The surface covered by this nanobody lay on a CBS domain-containing protein from Gammaproteobacteria. It took in one face of a helix, the neighbouring loops and an acidic turn between strands. All structures and outcomes here were computed, so every statement about binding is a prediction and none is a measurement.

Target sequence: MHVADIMTTRLATIAMDDRLETIKEIFDQAPFRHLLVVEEGELVGVLTDTDLFQALSPYLGSQTEQLRDVQTLHKRAHQVMTRHPITVSPRMSLQAAASLMLDKGVSCLPVLDNGELVGIVTWKDLLRACINQGCFQG

Starting nanobody: QVQLQESGGGLVQPGGSLRLSCAASGTSLEFNANGWYRQAPGKERELVASIYPGDITRYAESVEGRFTISRDNVKNTLYLQMNSLKPEDTAMYYCRDRSGSSWGQGTQVTVSS

In silico complex, binder last:
Amino acid sequence: MHVADIMTTRLATIAMDDRLETIKEIFDQAPFRHLLVVEEGELVGVLTDTDLFQALSPYLGSQTEQLRDVQTLHKRAHQVMTRHPITVSPRMSLQAAASLMLDKGVSCLPVLDNGELVGIVTWKDLLRACINQGCFQG
Amino acid sequence: QVQLQESGGGLVQPGGSLRLSCAASGTSLEFNANGWYRQAPGKERELVASIYPGDITRYAESVEGRFTISRDNVKNTLYLQMNSLKPEDTAMYYCRDRSGSSWGQGTQVTVSS
């Protein structure tokens, strides 16, 4: 099996200049935990809910909230995102993709085909494929 | 190939309404950040409304409360409902996947005073 066989093709995307306030609301309303940052048709970064959490003030919405805490919501996607994300081809084997995730410590791999963003594969996608193929059966 | 086609523009009086449509083919609008832009003569293009994954919407201050962006995932169509139109809303309007790199022909909205 190859990455193309299991990848998600309905991609959640944002632009570099989108504010964290918007990104927070997206993650509050939607089940996905990563956003692809795309500019002029090109993948320029990946932004996860963990990246968002680490960039926002822990005092937002609290009784001790100050203006500087609210200003963390005004940061832009490009200030927080992971630049130059590790990507894979749709023809990469699932074993190679899984090894790459583990070796690089990443939870998702955007999929490029001849420079075009065509999908994303996550560790959950790989685990599901492994289970369906019986890799845990003894 | 991705194609976006704008329609629904026209001539209206101040206070009037128009509904713009943007039919998409070659892509799904459901999870993309999409927007409506406008360009008045002699001015730079500006983003007036955005819809994001999770159906989150954002508006330019000049149109908030008067314009509403929406999308129909079954028809794969983006809409802009424009109410209480003013002469300063006169512009060529474009829809776009905000991550994309090309512009369509646009649809002209003219609000005569």

Residues are numbered sequentially along each chain, without an antibody numbering scheme. At the start, the binder's CDR1 lay along the target's R10 to T13 loop, CDR2 covered the helix around T22 to Q29, and CDR3 reached D18 and the turn at E40 and G41. Every mutation was in the binder, and each mutant was compared with the parent sequence, the best design up to that point.

The S99G mutant, in CDR3, was predicted to gain affinity. Glycine gave up serine's packing on the target's V38 but kept the backbone hydrogen bonds to E40 and G41. Binder A33 gained a hydrogen bond to target T13, and binder R98 packed on A15, suggesting that a more flexible loop settled closer. S99G entered the parent sequence.

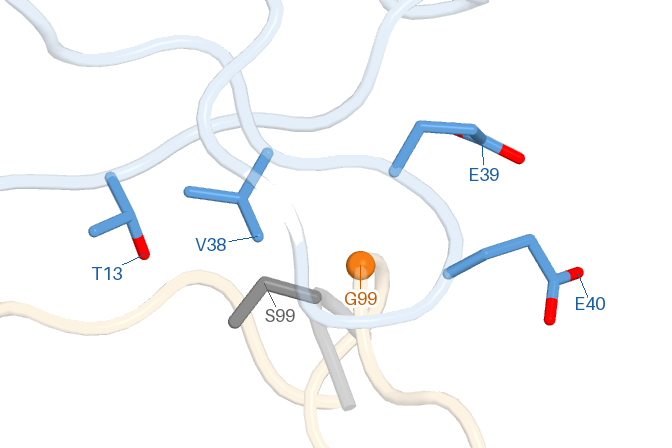
S99G near target T13, V38, E39 and E40, with the old side chain gray, the new one orange and target residues blue. These views use one predicted model apiece and draw its polar contacts as dashes; a bond that most other predictions lack is treated as absent in the text.

Y52W, in CDR2, was judged far worse in predicted binding. Like tyrosine, tryptophan hydrogen-bonded to the target's D18 and packed on D18, T22 and I26. However, binder R58 stopped packing on T22 and binder A33 lost its bond to T13. The larger ring may have displaced its neighbours, though the contacts hardly explained so large a drop.

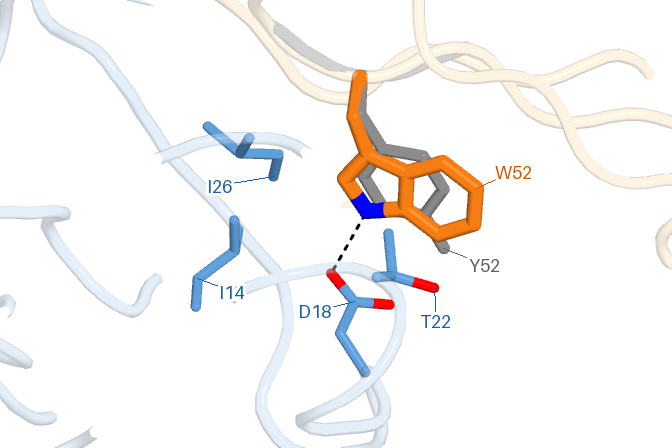
Y52W with target I14, D18, T22 and I26.

With S28D, in CDR1, the modelled binder was about as good as the parent. Serine had only grazed the target's R10, whereas aspartate formed a salt bridge with it. Binder N32 also bonded to T13, and binder R98 paired with D17. Exposed polar contacts often gain little over contact with water, which may be why these brought no benefit. The mutation was not kept.

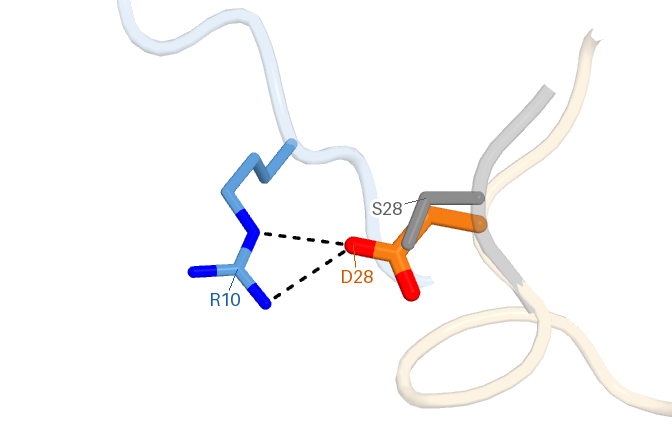
S28D beside target R10.

With R58S, in CDR2, predicted engagement faded sharply. Arginine had packed on and hydrogen-bonded to the target's T22 while forming a salt bridge with E25. Serine made no lasting contact. This single mutation suggested that the helix needed a long, positively charged partner here.

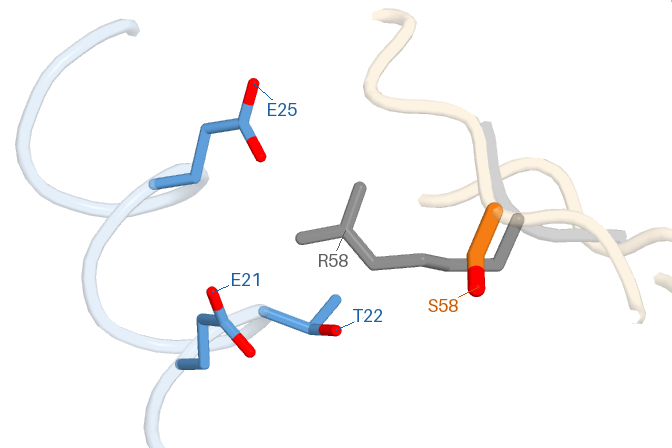
R58S with target E21, T22 and E25.

For S28I with F31L, both in CDR1, the prediction was little change in binding. Isoleucine, like serine, only brushed the target's R10. Leucine kept the backbone bond to T13 and packed on R10 and L11, giving up phenylalanine's contacts with target A12 and F32. Binder P53 also left F32, and binder N32 replaced A33 in bonding to T13. The aromatic ring appeared dispensable, but the parent stood.

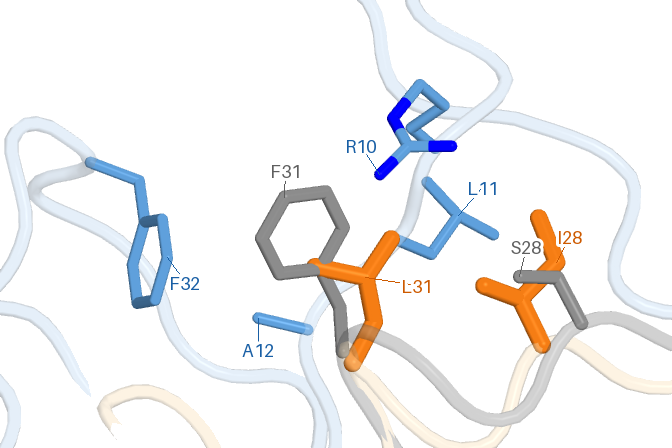
F31L and S28I with target R10, L11, A12 and F32.

The E30M, F31L and R98M mutant was expected to keep roughly the parent's affinity. The methionines removed the salt bridges from CDR1 to target R10 and from CDR3 to target D18. Leucine packed on R10, L11 and A12 and held the backbone bond to T13, while binder N32 again took over from A33. Neither salt bridge seemed essential in this combination, which was set aside.

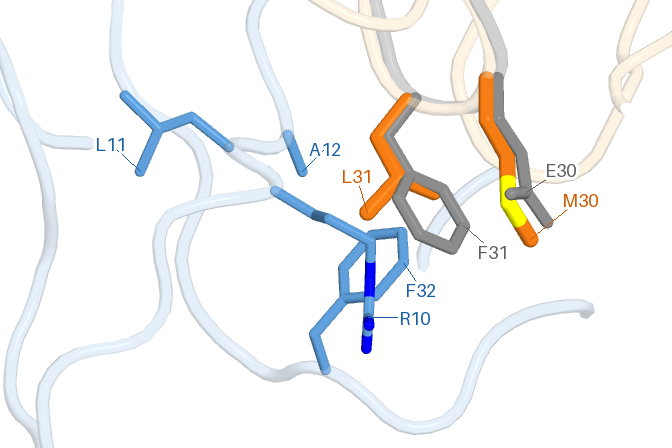
F31L and E30M with target R10, L11, A12 and F32.

F31G with P53A was judged better in predicted binding. Glycine shed the ring's packing on the target's R10, A12 and F32 but retained the backbone bond to T13. In CDR2, alanine only skimmed A12, I26 and F32, where proline had packed. The lost contacts did not explain the gain, although smaller residues may have eased crowding around A12 and F32. Both mutations joined the parent, their separate effects unknown.

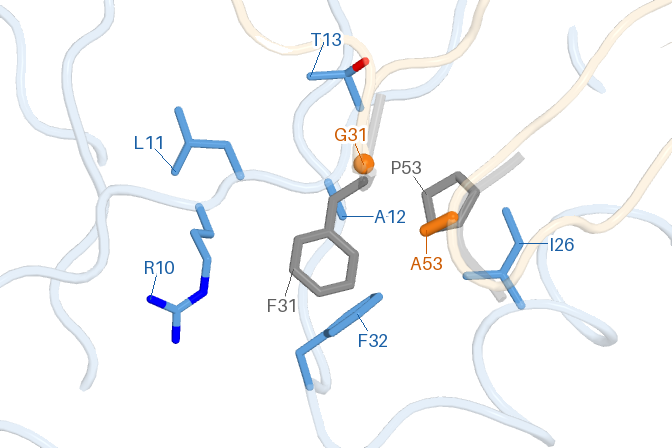
F31G and P53A with target R10, L11, A12, T13, I26 and F32.

G31I, R58M and S101M together made a far worse predicted binder. The model could not place it reliably, so no new contacts could be read. In the parent, these positions had met target T13, T22, E25 and E40. Losing R58 was a plausible cause given R58S, but the other mutations could have contributed.

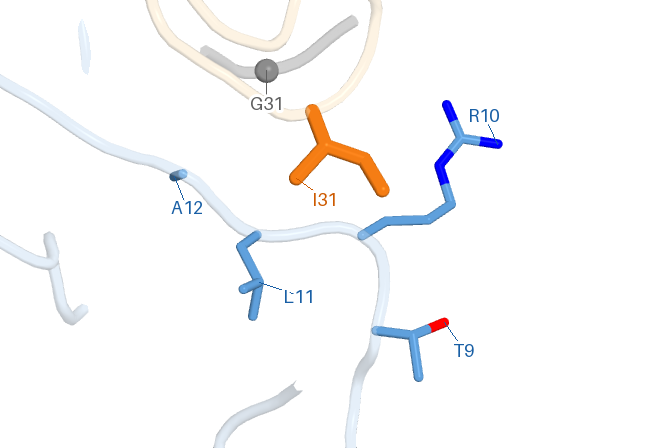
G31I with target T9, R10, L11 and A12.

With N32Q, in CDR1, predicted engagement remained about steady. Both amides lay at the margin of the target's L11 and T13, so the extra length found no use. Binder A33 lost its bond to the T13 backbone at no evident cost. The parent kept N32.

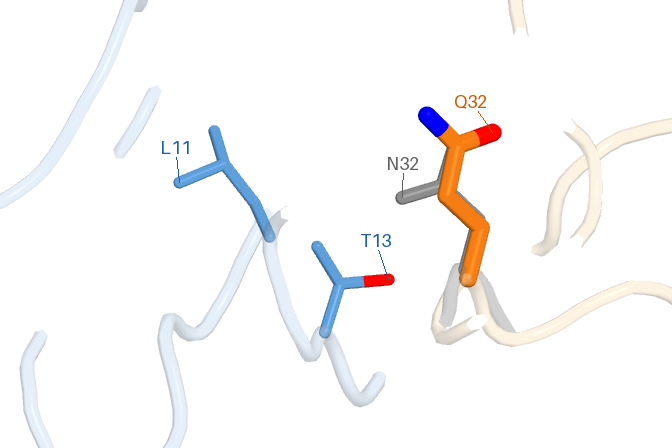
N32Q beside target L11 and T13.

For G31A, G54S and R98D, the prediction was greatly reduced binding. Alanine lost the backbone bond to target T13, as did binder A33, while serine in CDR2 merely grazed target Q29 and A30. Aspartate abandoned A15 and D18, and binder G99 lost its bonds to E40 and G41. Repulsion from this acidic surface may have dislodged CDR3, though no mutation was tested alone.

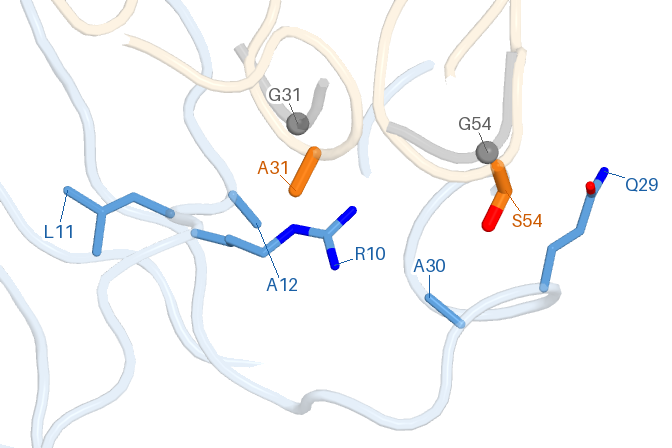
G31A and G54S with target R10, L11, A12, Q29 and A30.

The CDR3 mutant R98S, G99F and G100N was predicted to lose much of its affinity. Serine gave up the target's A15 and D18. Phenylalanine packed on T13 and V38 and kept the backbone bond to G41 but not to E40, while asparagine stayed peripheral. Binder A53 gained packing on A12, and binder A33 lost its bond to the T13 backbone. The added packing apparently could not offset the disturbed polar contacts.

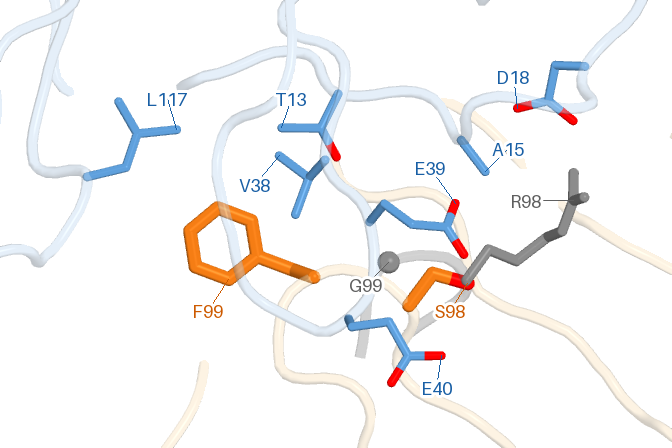
G99F and R98S with target T13, A15, D18, V38, E39, E40 and L117.

Y52F with R98K was judged about equivalent in predicted binding. Phenylalanine kept the packing on target I14, D18, T22 and I26 without the hydrogen bond to D18, and lysine reproduced arginine's contacts with A15 and D18. Ring fit thus seemed to matter more than the hydroxyl. Neither mutation was retained.

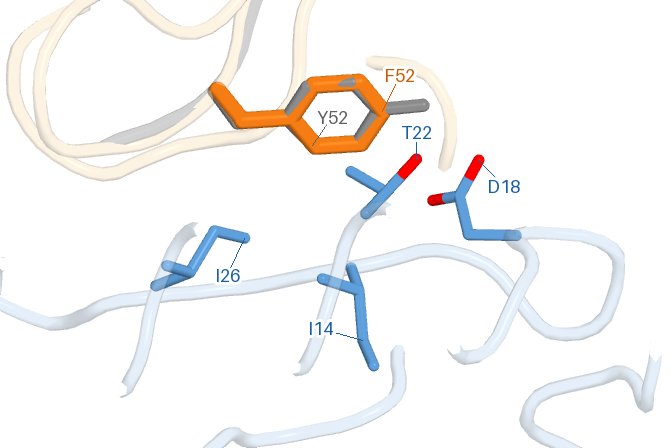
Y52F with target I14, D18, T22 and I26.

S28K, N34V and I56V together made a better predicted binder. The CDR1 positions, 28 and 34, had no stable target contact before or after, and valine in CDR2 packed on the target's E25, I26 and Q29 as isoleucine had. Binder R96 formed a salt bridge with E40, a pairing also seen in the starting design. The gain may have come indirectly, through loop shape or added positive charge, and could not be assigned to one mutation. All were carried forward.

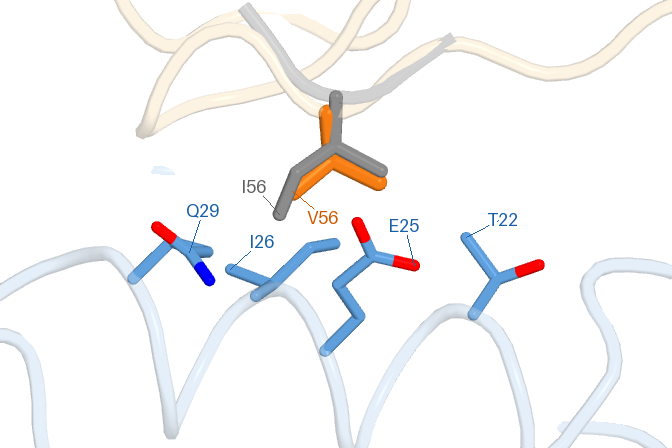
I56V with target T22, E25, I26 and Q29.

With G31E and G99M, predicted engagement weakened. Glutamate packed on the target's R10 and methionine on V38 and L117, but the glycines' backbone bonds to T13, E40 and G41 vanished. Binder A33 also lost its bond to the T13 backbone and its packing on I14. The new side chains probably held the loops away from the target.

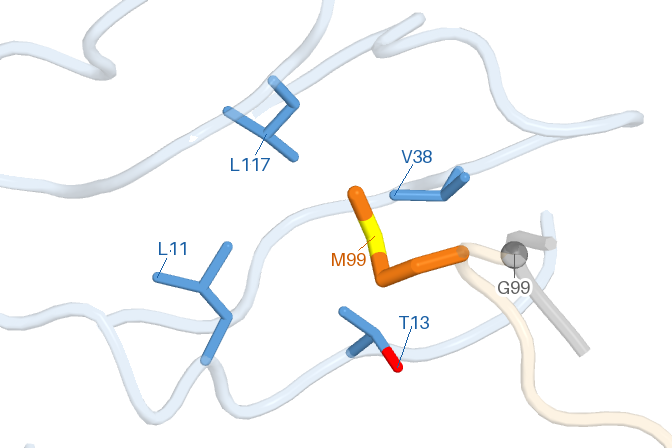
G99M with target L11, T13, V38 and L117, the old binder laid onto the new pose.

For K28T, G31F and R98K, the prediction was essentially unchanged binding. Threonine brushed target R10, and lysine preserved the contacts with A15 and D18. The restored phenylalanine packed on R10, A12 and F32 and kept the backbone bond to T13, although binder A33 stopped packing on I14. This cautioned against crediting the earlier gain to F31G alone. The parent was unchanged.

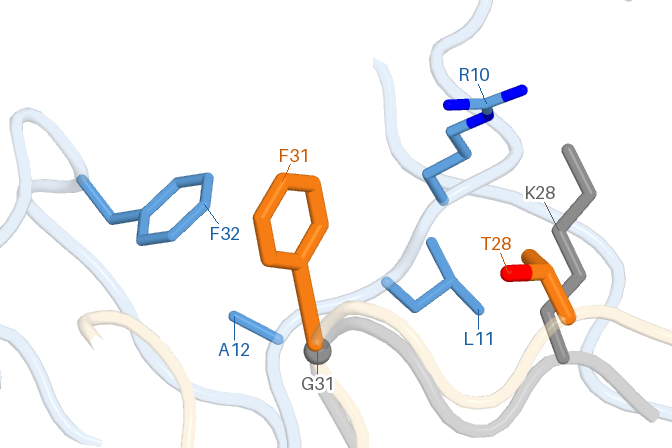
G31F and K28T with target R10, L11, A12 and F32.

The A33L mutant, in CDR1, was expected to lose affinity. Leucine kept a hydrogen bond to the target's T13 and packed on I14 and A15, but the backbone-to-backbone pairing with T13 was lost and binder R98 left A15. The site appeared too tight for the larger side chain.

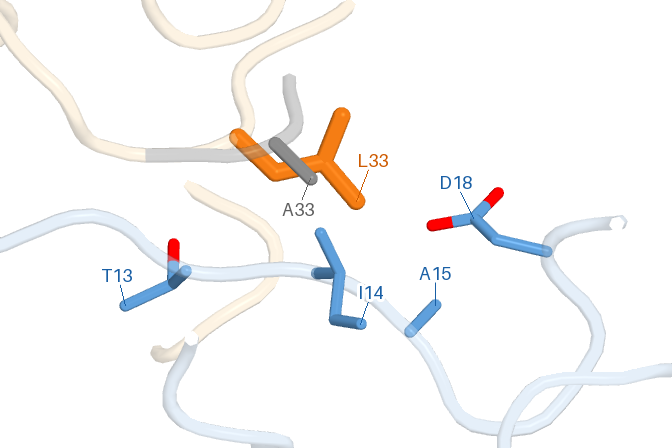
A33L with target T13, I14, A15 and D18.

The best design carried S28K, F31G, N34V, P53A, I56V and S99G. It was predicted to bind far better than the starting nanobody, with a confidently modelled interface.

Final sequence: QVQLQESGGGLVQPGGSLRLSCAASGTKLEGNAVGWYRQAPGKERELVASIYAGDVTRYAESVEGRFTISRDNVKNTLYLQMNSLKPEDTAMYYCRDRGGSSWGQGTQVTVSS

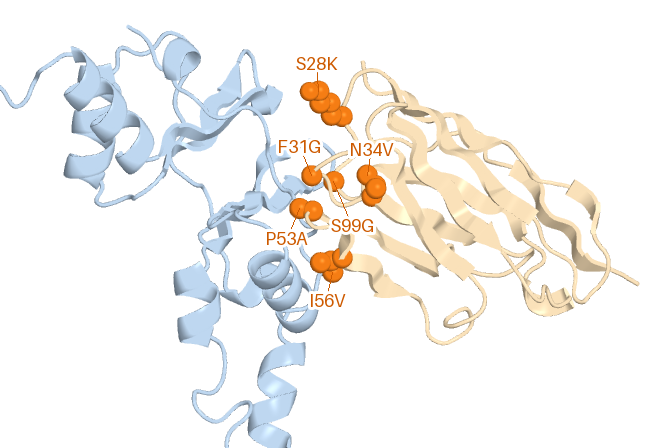
The final complex, with the target pale blue, the binder pale orange and side chains that differ from the start as orange spheres.

On the target's helix, the predictions favored arginine at binder position 58 against T22 and E25, tyrosine or phenylalanine at 52 against I14, T22 and I26, and compact hydrophobic residues at 53 and 56. Along the loops they favored close backbone pairing, with binder positions 31 and 33 against T13 and glycine at 99 against E40 and G41. Position 33 did better with alanine than with leucine, while 31 accepted glycine, leucine or phenylalanine, each preserving the backbone bond. Basic residues at 96 and 98 suited the target's E40 and D18, although methionine was tolerated at 98 in one combination.

The predictions argued against replacing binder R58, putting tryptophan at 52 or enlarging A33. Less certainly, since these came in combinations, they disfavored aspartate or serine at 98 and bulk at 99. Extra contacts with the target's R10 brought no predicted gain.